The starting design is a 75-residue minibinder that lays two helices against a mostly helical site on its target, an anti-anti-sigma factor from Silvimonas.

Target sequence: MQAILELAQPVAHIRLAGHFTWEGQRSFRQVTQDMLGHADIEAIHFDLARVESMDSTALGMLLLLHERAPGRAIVLHGLRADIREMVDIANTGGIFELR

Starting design: MEEFERRREEREERRERREELLERAKEIVKRLREAFRKFEREEARNGGDDEMYDDFFKRARRFNEQFEEVFKKAQ

Predicted complex (target, then binder):
Amino acid sequence: MQAILELAQPVAHIRLAGHFTWEGQRSFRQVTQDMLGHADIEAIHFDLARVESMDSTALGMLLLLHERAPGRAIVLHGLRADIREMVDIANTGGIFELR
Amino acid sequence: MEEFERRREEREERRERREELLERAKEIVKRLREAFRKFEREEARNGGDDEMYDDFFKRARRFNEQFEEVFKKAQ
């Protein structure tokens, strides 16, 4: 999985491409740790339009990011309909904003 | 008349089962979050090596299989 961080503070943009599964956890962790090292991030926007597959481990990684970044909005862009349904199951209390 | 009521009861049972399956899926996600938090603490403490990642991957894979099975049944 490829992961690219682009900062436009107070927004962090993270573009993902390929398979958002456990095999991509190193890339995901590297980019989110890099992002969290910057001050004044209020919202994290994930561009998922080029994500070919996503599983429940990806959901776990996103949920963990929410735990590590309290008070920051997490916005998910470009989800395919089938993936969106899976995310809705995990999205209790509106943790993620889906666009 | 009895057939209509039987079909109605069957639909209601399916809806209740779906709700139960979705609650189980949410619980699996909660446990997966806890496993990730534990892994992050261990990695931060120990620096992470290939054996630690391999062990965690095996556990995470089991949770993923359980969630996918429950999620598919709830469809």
């Amino acid at each position: 999985m490829q992961a690219i961080l682009e900062l436009a503070q107070p927004v962090a943009h993270i573009r993902l491409a390929g398979h958002f599964t456990w095999e991509g956890q190193r890339s995901f962790r590297q980019v989110t740790q890099d992002m969290l090292g910057h001050a004044d991030i209020e919202a994290i926007h994930f561009d998922l339009a080029r994500v070919e597959s996503m599983d429940s481990t990806a959901l776990g990684m996103l949920l963990l990011l929410h735990e590590r970044a309290p008070g920051r909005a997490i916005v998910l862009h470009g989800l395919r309909a089938d993936i969106r349904e899976m995310v809705d199951i995990a999205n209790t209390g509106g943790i993620f904003e889906l666009r | 008349m009895e057939e209509f009521e039987r079909r109605r009861e069957e639909r209601e049972e399916r809806r209740e089962r779906r709700e139960e399956l979705l609650e189980r899926a949410k619980e699996i996600v909660k446990r997966l979050r806890e496993a990730f938090r534990k892994f992050e603490r261990e990695e931060a403490r120990n620096g992470g090596d290939d054996e630690m990642y391999d062990d965690f991957f095996k556990r995470a894979r089991r949770f993923n299989e359980q969630f996918e099975e429950v999620f598919k049944k709830a469809q």

The binder's first helix runs past target Leu63 and Leu64 and forms salt bridges with Arg29, Glu67, Arg68 and Glu85. Its second helix meets target residues including Trp22, Ser56 and Met86. All structures and outcomes here are computed predictions, untested by experiment. Each trial changes one binder residue in the current lead, the best design so far.

Trial 1. In the first helix, Glu40 rests on target Leu64 and pairs with Arg68. What does E40W do?

Result: Predicted affinity is about the same, and the change is set aside. Trp40 lies against target Glu67 and Arg68, perhaps making up in packing for the lost salt bridge.

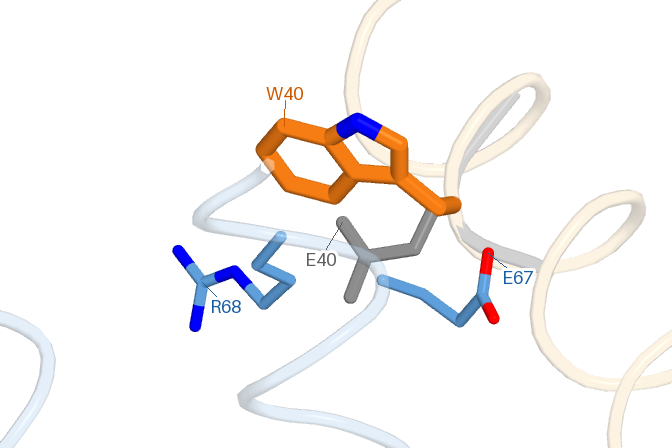
E40W, with the old side chain gray, the new one orange, and target Glu67 and Arg68 blue. In every panel, a dashed line is a polar contact in that particular model; a bond that most other predictions lack is treated as absent in the text.

Trial 2. Phe67, in the second helix, sits against target Ser56, Leu59 and Met86. How does F67V fare?

Result: It is predicted to weaken binding, so Phe67 stays. No reliable pose emerges, but valine may be too short to cover this largely nonpolar patch.

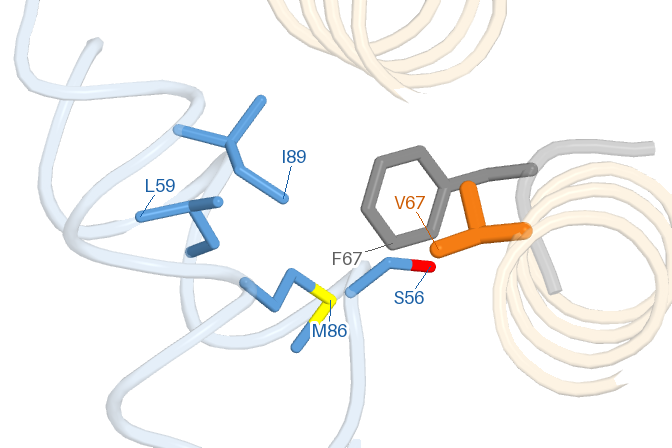
F67V beside target Ser56, Leu59, Met86 and Ile89.

Trial 3. Phe36, in the first helix, touches target Trp22, Gly60, Met61 and Leu64. What follows from F36S?

Result: Expected affinity hardly moves, and Phe36 is kept. The binder shifts, with Ser36 only grazing target Leu63, Leu64 and Glu67. New contacts, such as binder Leu32 with target Leu63, may offset the missing ring.

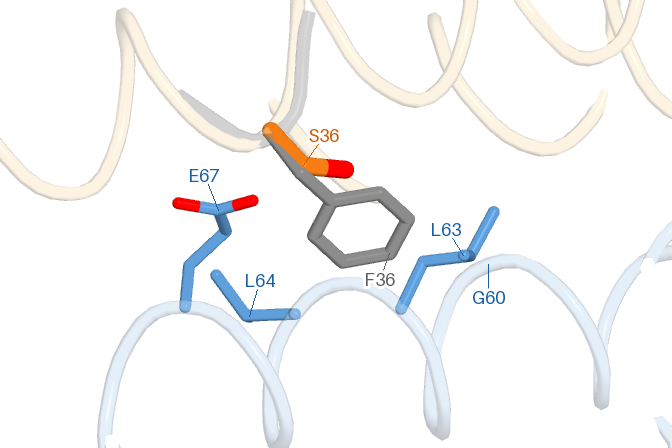
F36S near target Gly60, Leu63, Leu64 and Glu67.

Trial 4. Ala44, in the first helix, has no consistent contact with the target. What about A44D?

Result: This change is expected to enhance affinity and joins the current lead. Asp44 has no steady partner either, so the contacts do not explain the gain.

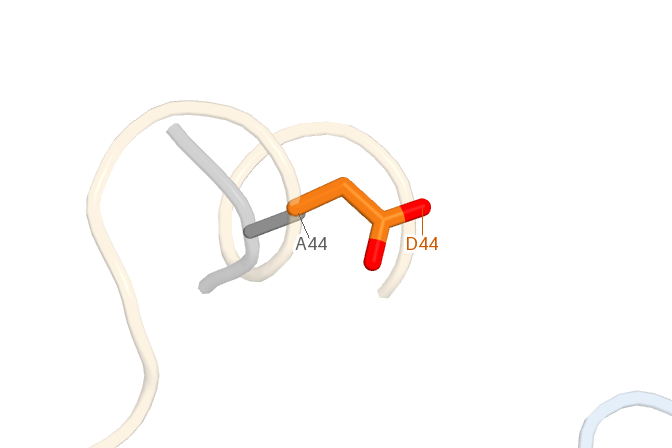
A44D, with no target residue close enough to draw.

Trial 5. Tyr53, in the second helix, leans on target Arg29. What does Y53D do?

Result: Weaker binding is predicted, and Tyr53 remains. The pose is uncertain; aspartate may give up the ring's contact while being too short to find a charged partner.

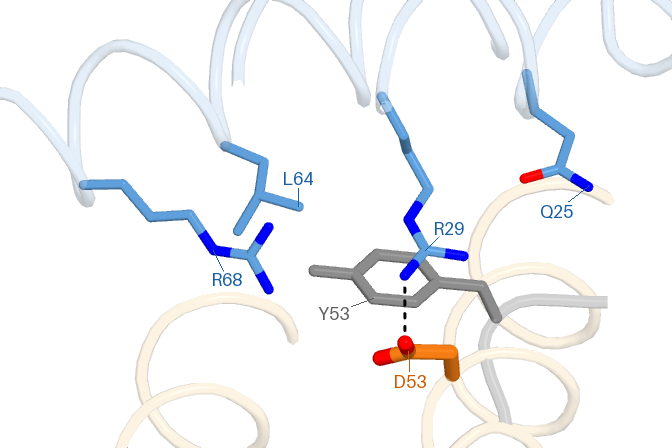
Y53D with target Gln25, Arg29, Leu64 and Arg68.

Trial 6. Binder Phe67 now contacts target Ser56, Met86 and Ile89. How does F67T compare?

Result: It is expected to reduce affinity sharply and is dropped. There is no dependable pose, but a small, polar side chain probably suits the target's methionine and isoleucine poorly.

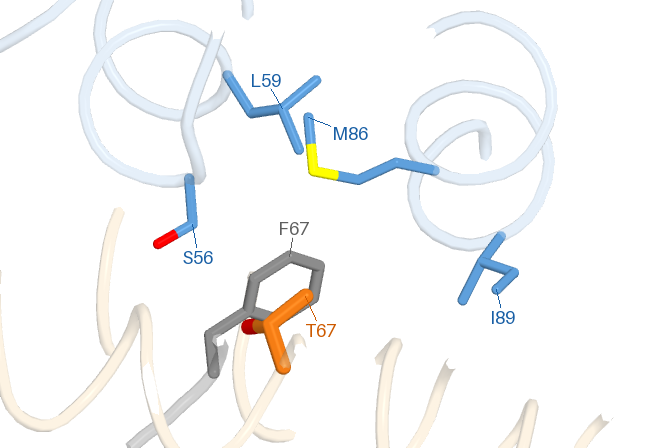
F67T beside target Ser56, Leu59, Met86 and Ile89.

Trial 7. Binder Phe36 lies over target Gly60 and Leu64. What happens with F36W?

Result: Tryptophan is predicted to weaken binding, so the current lead stands. The binder cannot be placed with confidence, though the larger ring may crowd the target helix.

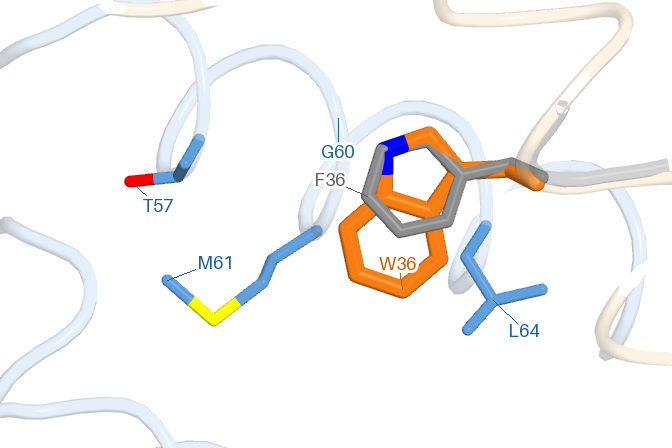
F36W laid onto the earlier pose, near target Thr57, Gly60, Met61 and Leu64.

Trial 8. Binder Glu40 touches target Leu64, pairs with Arg68 and sits near the like-charged Glu67. With Asp44 now in the binder, what does E40W do?

Result: Here it is predicted to strengthen binding and is carried forward. Trp40 settles against target Arg29 and Leu64, and binder Val29 gains target Leu59, although binder Arg18 loses its salt bridge to target Glu85. Added packing and relief of charge repulsion are plausible reasons. The contrast with trial 1 shows that a change can depend on the sequence around it.

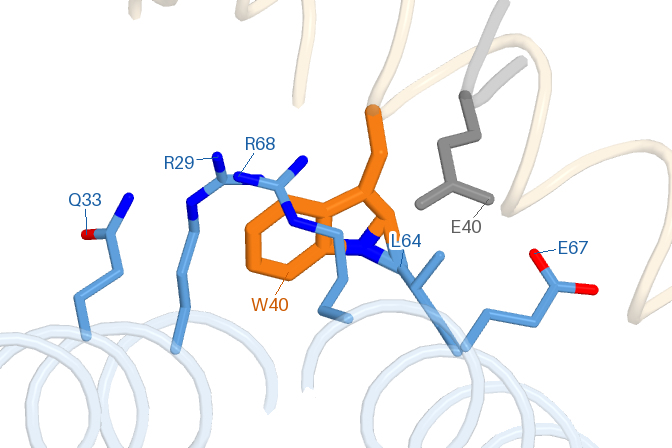
E40W among target Arg29, Gln33, Leu64, Glu67 and Arg68.

Trial 9. Binder Phe67 covers target Ser56, Leu59, Met86 and Ile89. What about F67S?

Result: A large loss of affinity is expected, and Phe67 stays. No trustworthy pose is found, but serine presumably leaves the nonpolar patch uncovered.

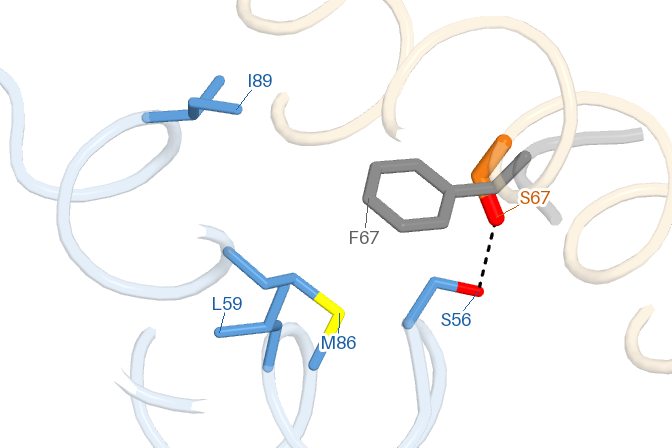
F67S beside target Ser56, Leu59, Met86 and Ile89.

Trial 10. Binder Phe36 now meets target Thr57 and Met61. How does F36E fare?

Result: It is predicted to weaken binding greatly and is discarded. The pose is unresolved. Since serine is tolerated in trial 3, burying a charge may be costlier than losing the ring, though the surrounding sequence differs.

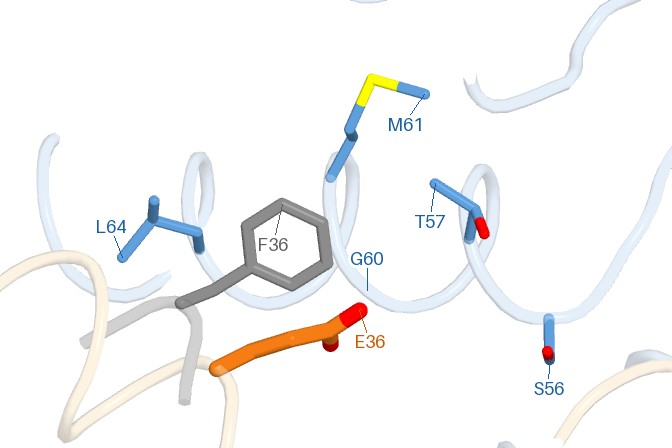
F36E near target Ser56, Thr57, Gly60, Met61 and Leu64.

Trial 11. Binder Tyr53 now only brushes target Gln25. What follows from Y53L?

Result: The change is expected to reduce affinity and is not kept. Leu53 just skims target Trp22, and binder Ala25 loses contact with target Ile89. Leucine seems to find little nonpolar surface to use here.

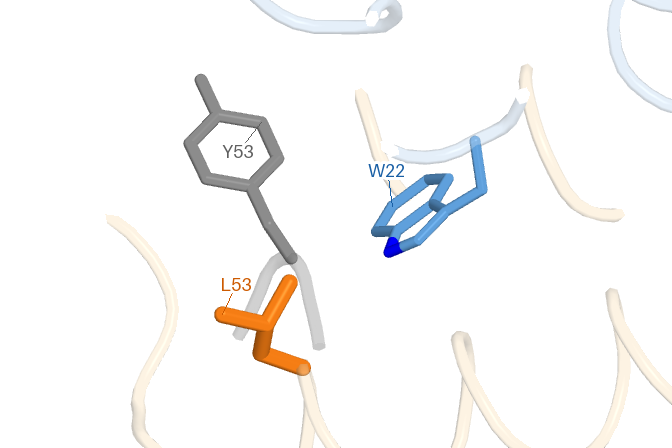
Y53L near target Trp22.

Trial 12. Binder Trp40 rests against target Arg29 and Leu64. What does W40Y do?

Result: Predicted binding weakens, so Trp40 remains. Tyr40 touches target Leu64 and Arg68 but leaves Arg29, which also loses its salt bridge with binder Glu43. These losses may outweigh the restored pairing of binder Arg18 with target Glu85.

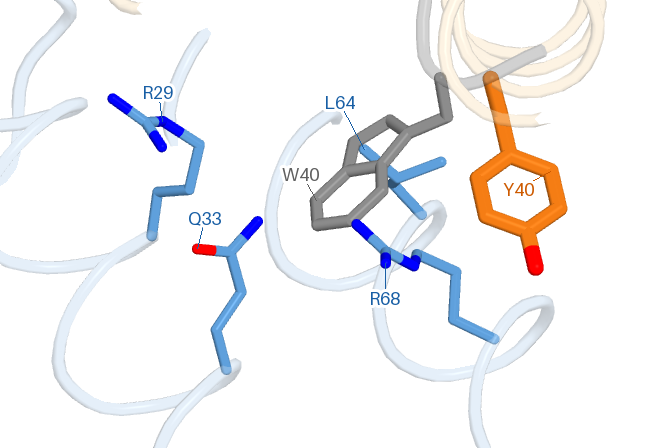
W40Y among target Arg29, Gln33, Leu64 and Arg68.

Trial 13. Binder Tyr53 still makes glancing contact with target Gln25. How does Y53E compare?

Result: It is predicted to strengthen binding greatly and enters the current lead. Glu53 forms a salt bridge with target Arg26. Leucine lacks the charge for this, and aspartate, one carbon shorter, may lack the reach, although its trial uses an earlier design.

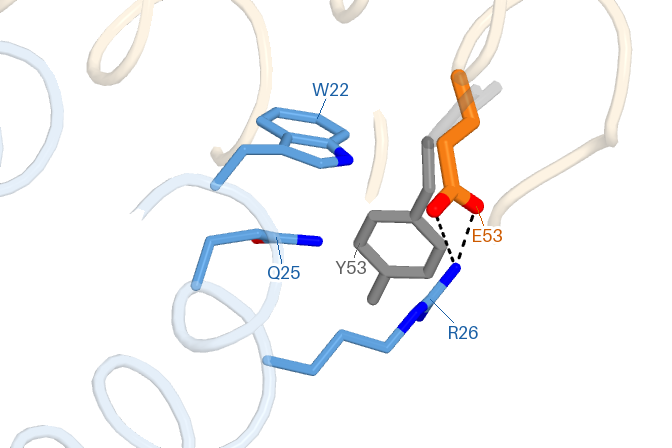
Y53E with target Trp22, Gln25 and Arg26.

Trial 14. Glu43, in the first helix, forms a salt bridge with target Arg29. What happens with E43D?

Result: Reduced affinity is expected, and Glu43 is retained. Asp43 keeps the salt bridge and also presses against target Arg29, so the contacts leave the loss unexplained.

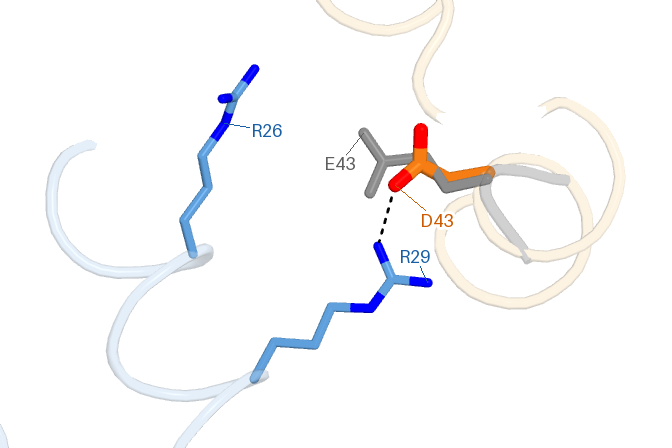
E43D near target Arg26 and Arg29.

Trial 15. Binder Trp40 now lies among target Phe28, Arg29, Met61 and Leu64, with a hydrogen bond to Gln25 and a backbone hydrogen bond with Arg29. With Glu53 in the binder, what does W40Y do?

Result: It is expected to reduce affinity substantially, and Trp40 stays. Tyr40 preserves the hydrogen bonds and still touches target Arg29 and Leu64, but misses Phe28 and Met61. This suggests that tryptophan's broader ring matters.

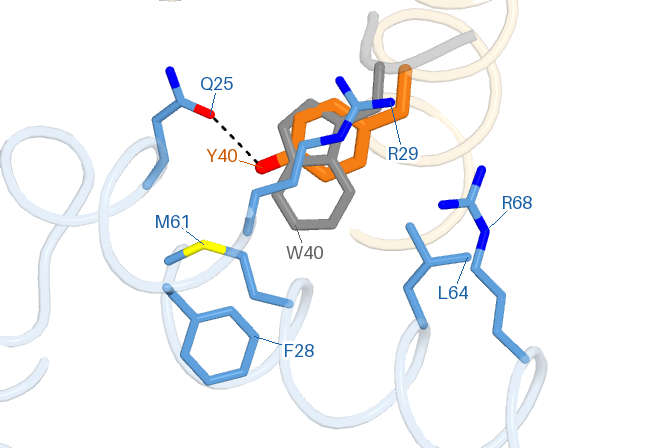
W40Y among target Gln25, Phe28, Arg29, Met61, Leu64 and Arg68.

Trial 16. Phe39, in the first helix, sits against target Trp22. How does F39A fare?

Result: Much weaker binding is predicted, so Phe39 is kept. No pose is reliable, but alanine's methyl group probably cannot replace the contact between aromatic rings.

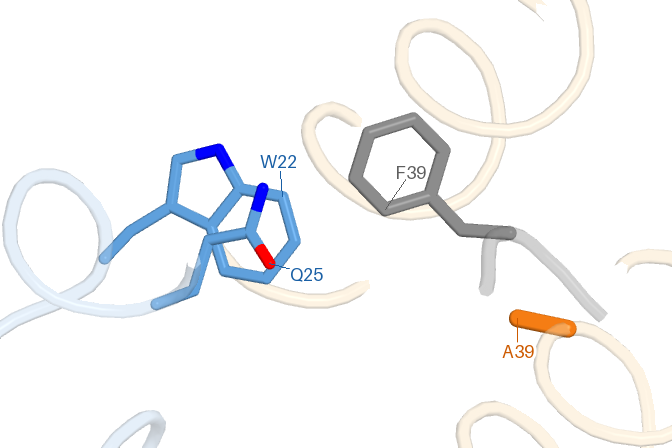
F39A near target Trp22 and Gln25.

The best design overall carries E40W, A44D and Y53E. It is predicted to bind far more strongly than the start, through a confidently modelled interface.

Final design: MEEFERRREEREERRERREELLERAKEIVKRLREAFRKFWREEDRNGGDDEMEDDFFKRARRFNEQFEEVFKKAQ

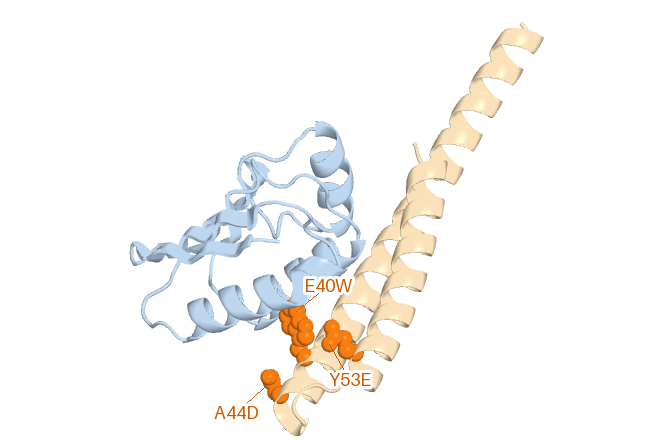
The whole final complex, with the target pale blue, the binder pale orange, and the side chains from E40W, A44D and Y53E as orange spheres.

Against this target, the predictions favor an aromatic core edged with acidic side chains. In the core, binder Phe67 covers target Leu59, Met86 and Ile89, binder Phe39 meets target Trp22, and binder Trp40 reaches target Phe28, Met61 and Leu64. Phenylalanine also suits binder position 36, although serine is tolerated in the starting design. At the edge, binder Glu53 pairs with target Arg26, while binder Glu43 and Asp44 pair with target Arg29 in the final model, a contact Asp44 lacks when first introduced.

In the binder, the predictions disfavor small side chains at 67, especially polar ones, as well as alanine at 39, tyrosine in place of tryptophan at 40, and extra bulk or negative charge at 36. They prefer glutamate to aspartate at 43, and to either aspartate or leucine at 53.